Reading a nanobody's interface with a Geodermatophilaceae thioesterase

The starting design is a 119-residue nanobody (VHH) modelled against a thioesterase from Geodermatophilaceae. All structures and binding outcomes here come from computation, and none has been measured in an experiment.

Target sequence: MPRYRMPVTHRPNRDGSAVTSRHVPYYLALEVASDAWARLLDELGDGLLSTADVAVVHTEFDFRRELFTGELDVDVEVTRVGRSSVAFAVALYQRDLLAGTGETVVAQTDEARLVSVPLSPVQRAMLESLVAA

Starting binder: QVQLVESGGGLVQPGGSLRLSCAASGFTLSDHTLYWVRQAPGKGPEWLSHMKPGGGSVKYTDSVKGRFTISRDNAKNTLYLQMNSLKPDDTAVYYCVAGERRGRFREYWGQGTQVTVSS

Modelled complex:
């Protein structure tokens, strides 16, 4: 199960000024979680399955602790492989404390992104190799 | 045009070794991500190992780490899988696969070679 060390920082205010609070709003935490499972997909191989090939069909997240700017440790696990879909479990840690957990399910789509497309045999085999025993 | 041909399978006793070969024609192996995949009777395909273009990065599934070794001979345009400490659970048809991205991920498969591990 890979763990990624990922930065989290504020975007500037609309007037260009810096955000002074160190508190991280939930949507930046979700962005880090999404970047983490996207990074796991990129690491499968050269274009085996990319974020351009998938659409999110389900996501849920529980926040347990306040997060602050700096770095997050993110655990990512493939939990299920369906006919055209992959489920990820994500856990966010900061300073070794569990701050949130979530699940995201993505489905492979056609080029027009209108219908789901079955995972290829190699895509399936690679993703299934990542499922925890 | 593009062709992959596996060879080297056979019957072997538990604890034995086999070396599988995959000869490529119609393309250069080192330009592709190369995979070994097996399929046991009544089961889906199982990824075993892959090697990225240029040979710099190799990965193995946990069940074969330390027993199987993927390698490539660029001069012969041939991929290998050295299989040691074979177990009955390793019985399957073994395939080499070359992958590339052309808009989408595309796979070129060999016809497979049978490996049977039995007393």
């Amino acid at each position: 199960m890979p763990r990624y060390r990922m930065p989290v920082t504020h975007r500037p205010n609309r007037d260009g000024s810096a955000v002074t609070s160190r508190h991280v709003p939930y949507y930046l935490a979700l962005e880090v979680a999404s970047d983490a499972w996207a990074r796991l997909l990129d690491e499968l191989g050269d274009g085996l399955l990319s974020t351009a090939d998938v659409a999110v069909v389900h996501t849920e997240f529980d926040f347990r602790r306040e997060l602050f700017t700096g770095e997050l440790d993110v655990d990512v696990e493939v939990t299920r492989v369906g006919r055209s879909s992959v489920a990820f479990a994500v856990a966010l840690y900061q300073r070794d404390l569990l701050a949130g957990t979530g699940e995201t399910v993505v489905a492979q789509t056609d080029e027009a992104r209108l219908v789901s497309v079955p995972l290829s045999p190699v895509q399936r085999a690679m993703l299934e190799s990542l499922v925890a025993a | 045009q593009v062709q992959l041909v596996e060879s080297g399978g056979g019957l072997v006793q538990p604890g034995g070794s086999l070396r599988l070969s995959c000869a490529a024609s119609g393309f250069t192996l080192s330009d592709h991500t190369l995979y070994w995949v097996r399929q046991a009777p009544g089961k889906g395909p199982e990824w075993l190992s892959h090697m990225k273009p240029g040979g710099g990065s190799v990965k193995y599934t946990d069940s074969v780490k330390g027993r199987f070794t993927i390698s490539r001979d660029n001069a012969k345009n041939t991929l290998y899988l050295q299989m040691n400490s074979l177990k009955p659970d390793d019985t399957a048809v073994y395939y080499c696969v070359a992958g590339e991205r052309r808009g989408r991920f595309r796979e070129y498969w060999g016809q497979g070679t049978q490996v049977t591990v039995s007393s």

Residues are numbered sequentially along each chain, not by an antibody scheme. The binder's Tyr35, Trp47, Val97, Glu107 and Trp109 sit against the target's helix at Pro121 to Ser129. Its Thr33, Arg101 and Phe105 meet the target's loop at Asp46 to Ser50, and Arg101 and Arg104 reach the target's Asp53. Each design below makes one substitution in the template, meaning the best design so far.

1. Is the interaction with the target likely to be reinforced by E107D? Result: No, it is predicted to be severely undermined. The binder's Glu107, in CDR3, hydrogen-bonds to the target's Ser120 and the backbone of Val122, and also rests against Val122. With aspartate, the model finds no reliable binding arrangement. The charge is unchanged, so a side chain one carbon shorter probably cannot reach these partners at the start of the helix.

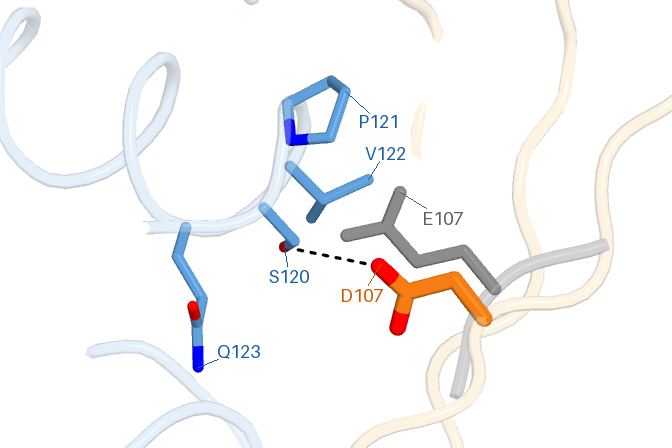
E107D near the target's Ser120 and Val122, with the old side chain gray, the new one orange and target residues blue, as in every close-up. The close-ups each come from a single predicted structure, whose polar contacts are dashed; some don't hold up in repeat predictions, and the text doesn't count them.

2. Imagine a binder that differs from the template only by F105M. How would its affinity compare? Result: Its predicted affinity is lower. Phe105, in CDR3, lies against the target's Gly47, Leu48 and Val122, whereas the methionine design cannot be placed with confidence. Methionine is also hydrophobic, but its flexible chain may be a poor replacement for a broad, rigid ring.

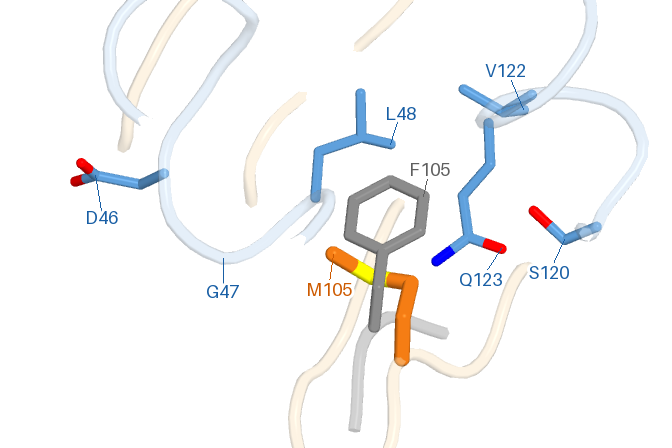
F105M beside the target's Gly47, Leu48 and Val122.

3. Is there any binding benefit from Y35R? Result: None; it is a major predicted liability. Tyr35, in CDR1, presses against the target's Val122, and with arginine the docking becomes uncertain. A likely reason is that a charged group is costly to bury against a nonpolar surface.

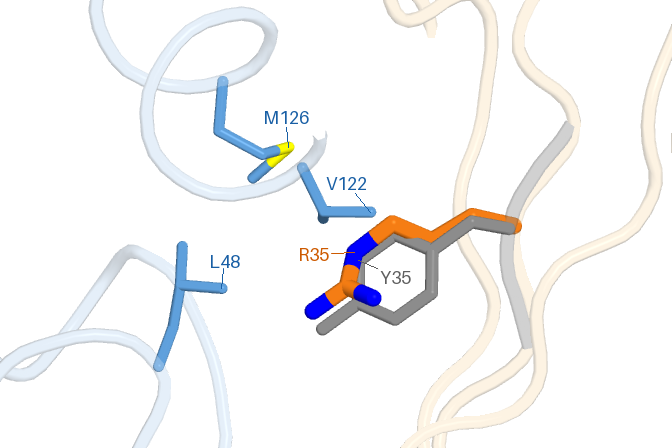
Y35R, laid onto the template's pose, with the target's Leu48, Val122 and Met126.

4. If the binder carried R104S, would its binding get stronger? Result: No, it is expected to weaken. Arg104, in CDR3, lies against the target's Asp53, forms a salt bridge with it and hydrogen-bonds to the backbone of Asp110. The serine design has no dependable modelled position. Short and neutral, serine presumably can neither span these acidic residues nor complement their charge.

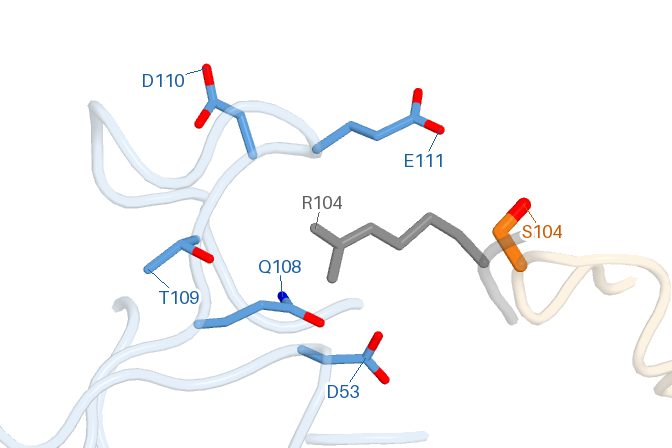
R104S, laid onto the template's pose, with the target's Asp53, Thr109 and Asp110.

5. Does R101E damage the interface? Result: Yes, predicted binding suffers badly. Arg101, in CDR3, rests on the target's Gly47, hydrogen-bonds to its backbone and to Ser50, and forms a salt bridge with Asp53. Glutamate leaves the model unsure how the proteins meet. Reversing the charge probably turns attraction to Asp53 into repulsion, besides removing hydrogen-bond donors.

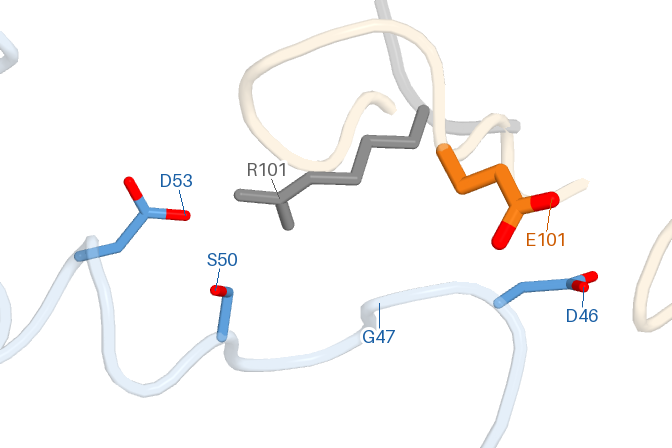
R101E near the target's Gly47, Ser50 and Asp53.

6. Is F105T likely to reinforce the interaction? Result: No, it is predicted to undermine it greatly. In place of the ring's contacts with the target's Gly47, Leu48 and Val122, no convincing complex emerges. Small, polar threonine fares worse than methionine did, which suggests that this position needs nonpolar bulk. The starting design remains the template.

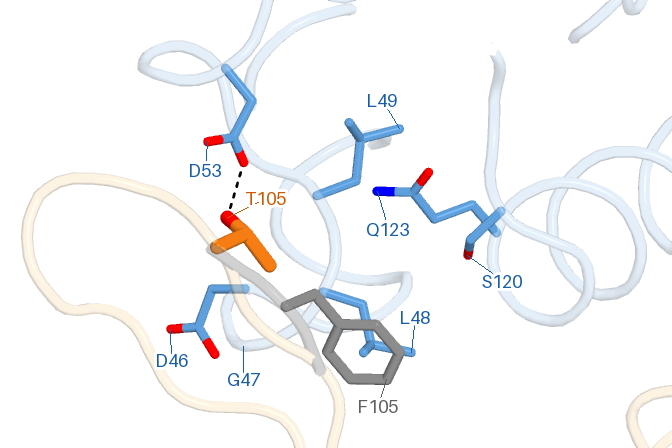
F105T beside the target's Gly47 and Leu48.

7. Suppose the only difference from the template is V97T. How would affinity compare? Result: Predicted affinity is roughly unchanged. At this CDR3 position, threonine touches the target's Val122 just as valine does, although the binder's Thr33 loses its hydrogen bond to the target's Asp46. The two side chains have nearly the same size and branching, which may explain the tolerance. The template keeps valine.

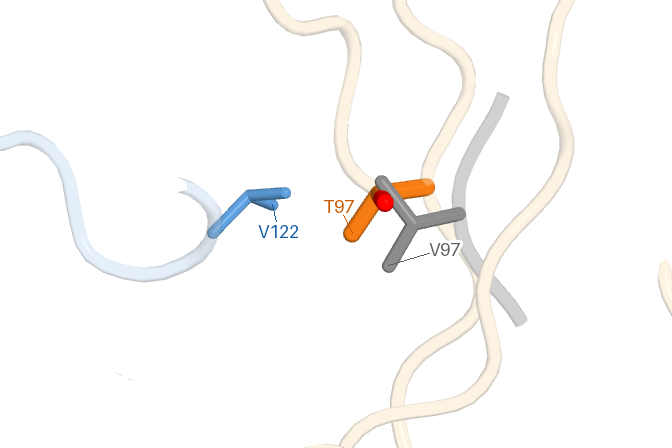
V97T next to the target's Val122.

8. Does P53K bring any binding benefit? Result: Yes, a large predicted benefit. The binder's Pro53, in CDR2, only grazes the target's Asp46, whereas Lys53 hydrogen-bonds to it through the backbone. Elsewhere, the binder's Arg104 gains a hydrogen bond to the target's Thr109 and contact with Asp110, while Phe105 loses contact with the target's Gly47. Proline has no backbone NH to donate, so removing it may matter more than adding lysine's charge, though this one design cannot separate the two. It becomes the template.

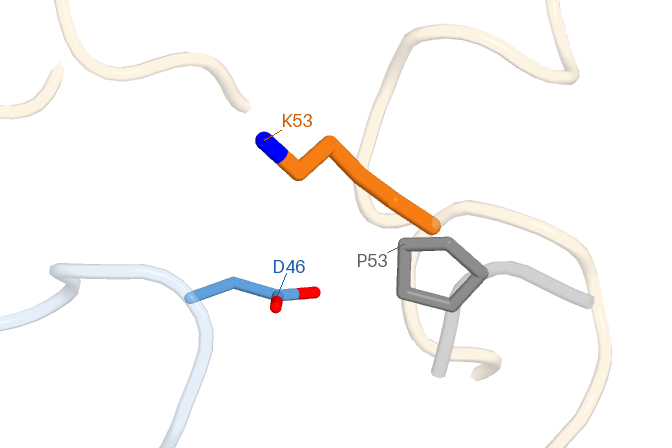
P53K next to the target's Asp46.

9. With F105W, would binding get stronger? Result: Yes, it is predicted to strengthen. In the current template, Phe105 makes steady contact only with the target's Leu48; tryptophan covers Gly47, Leu48 and Gln123. The larger ring system seems to fill the space between loop and helix better, enough to outweigh the binder's Arg104 losing hydrogen bonds to the target's Thr109 and the Asp110 backbone. The template now carries both P53K and F105W.

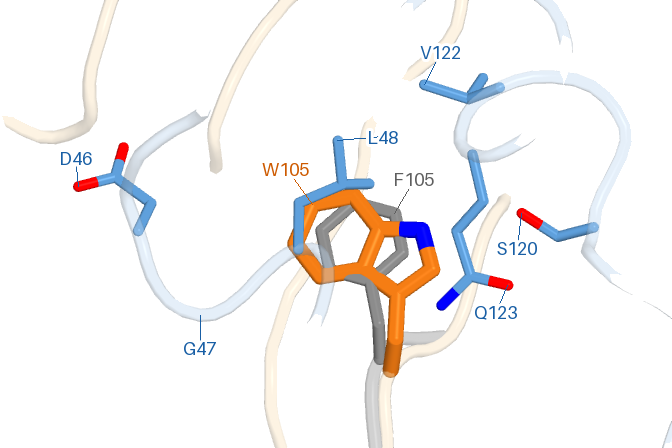
F105W among the target's Gly47, Leu48, Val122 and Gln123.

10. Does V97L harm the interface? Result: Yes, binding likely suffers. Leucine keeps valine's contact with the target's Val122, and the binder's Arg101 gains a hydrogen bond to the target's Ser50, but the framework residue Trp109 no longer touches Val122. Since valine-sized threonine is tolerated, leucine's extra bulk may crowd the binder side chains gathered around Val122.

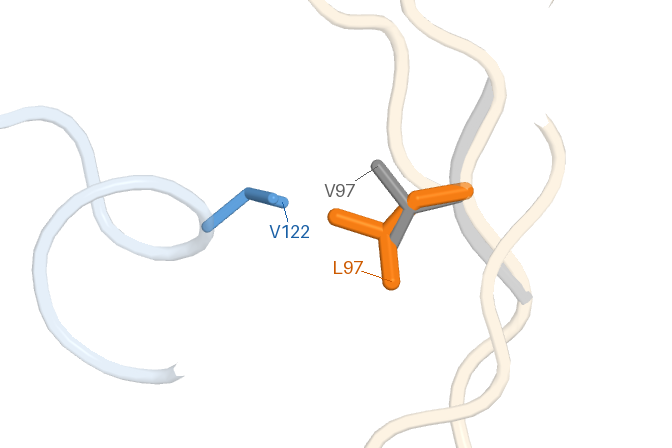
V97L next to the target's Val122.

11. Is the interaction likely to be reinforced by L34N? Result: No, it is likely left as is. Neither leucine nor asparagine at this CDR1 position makes lasting contact with the target, which probably explains the indifference. This says little about how well the nanobody itself would fold with the substitution, and the template keeps leucine.

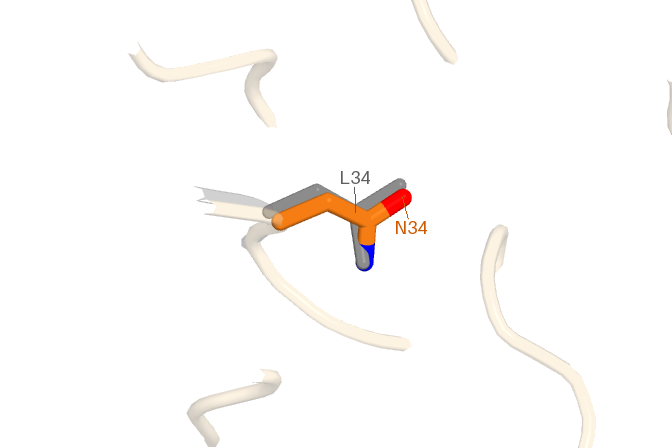
L34N, with no target residue near enough to be drawn.

12. Picture the template with Y35F alone. How would its affinity compare? Result: The computed affinity is comparable. Tyrosine here lies against the target's Val122 and Met126, and phenylalanine does the same. Taken with the arginine design, this suggests that the aromatic ring does the work and the hydroxyl is dispensable. Tyrosine stays in the template.

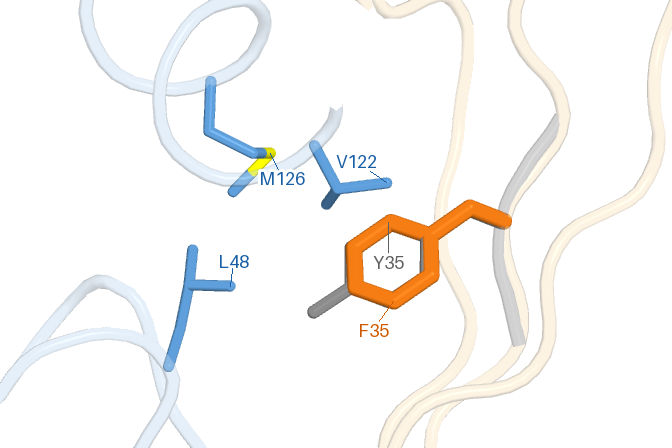
Y35F beside the target's Leu48, Val122 and Met126.

13. Is anything gained in binding from W105A? Result: No, it is a serious predicted liability. Trp105 spans the target's Gly47, Leu48 and Gln123, and with alanine the model cannot settle on a bound arrangement. A lone methyl group presumably leaves most of that space empty.

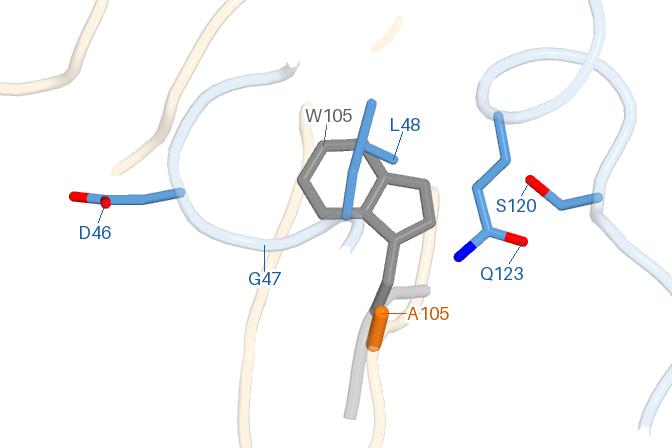
W105A near the target's Gly47, Leu48 and Gln123.

14. If the binder carried W105T, would it bind more strongly? Result: No, it is expected to bind much more weakly. Tryptophan's contacts with the target's Gly47, Leu48 and Gln123 give way to an uncertain placement. Threonine fares poorly here with or without Lys53 in the binder, so the CDR2 gain apparently cannot make up for a missing ring.

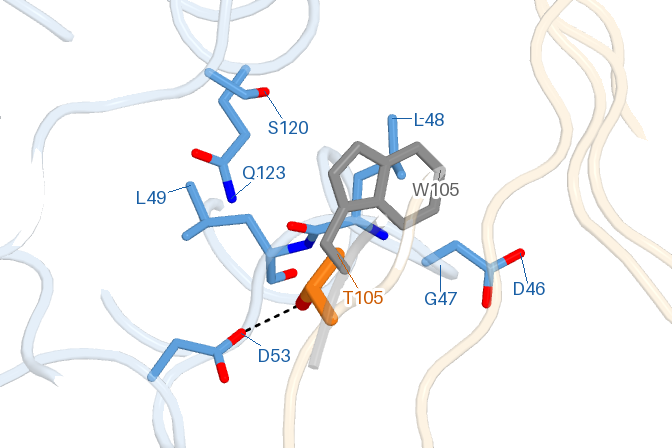
W105T near the target's Gly47, Leu48 and Gln123.

15. Does R106K damage the interface? Result: No, binding likely holds at about the same level. Although it lies in CDR3 between two contact residues, position 106 has no persistent contact with the target as either arginine or lysine. The swap also preserves the charge, so there is probably little for the target to sense. The template keeps arginine.

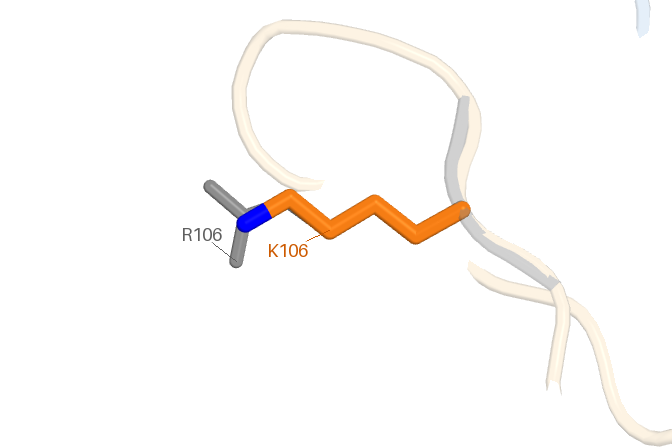
R106K, with no target residue within drawing range.

The best design overall is design 9, carrying P53K and F105W. It is predicted to bind far better than the starting design, though its modelled interface is only moderately certain.

Final binder: QVQLVESGGGLVQPGGSLRLSCAASGFTLSDHTLYWVRQAPGKGPEWLSHMKKGGGSVKYTDSVKGRFTISRDNAKNTLYLQMNSLKPDDTAVYYCVAGERRGRWREYWGQGTQVTVSS

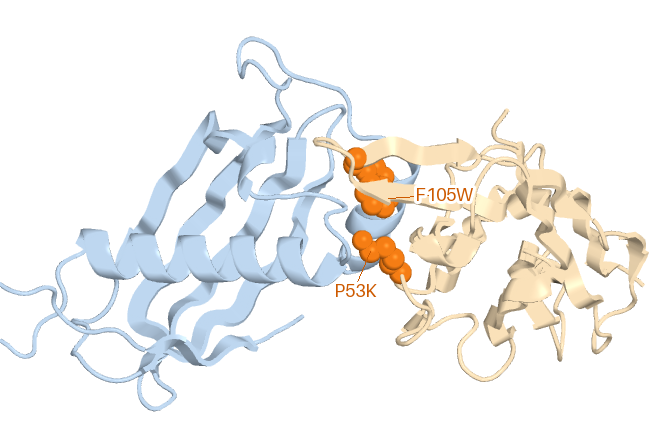
The final complex, with the target pale blue, the binder pale orange and the side chains that differ from the start as orange spheres.

Against this target, the predictions favor a close nonpolar fit around the helix bearing Val122 and Met126. That means an aromatic ring, tyrosine or phenylalanine, at binder position 35, and a compact valine or threonine at 97. The framework's Trp47 and Trp109 also touch this helix, but are untested. Position 105, between the helix and the target's Gly47 and Leu48, prefers a large aromatic, with tryptophan the best of those tried.

Around this core, the predictions favor arginines at binder positions 101 and 104 facing the target's Asp53, a full-length glutamate at 107 reaching the target's Ser120 and Val122 backbone, and lysine at 53, whose backbone bonds to the target's Asp46. They argue against proline at 53, arginine at 35, leucine at 97, a negative charge at 101, shorter side chains at 104 or 107, and the nonaromatic residues tried at 105.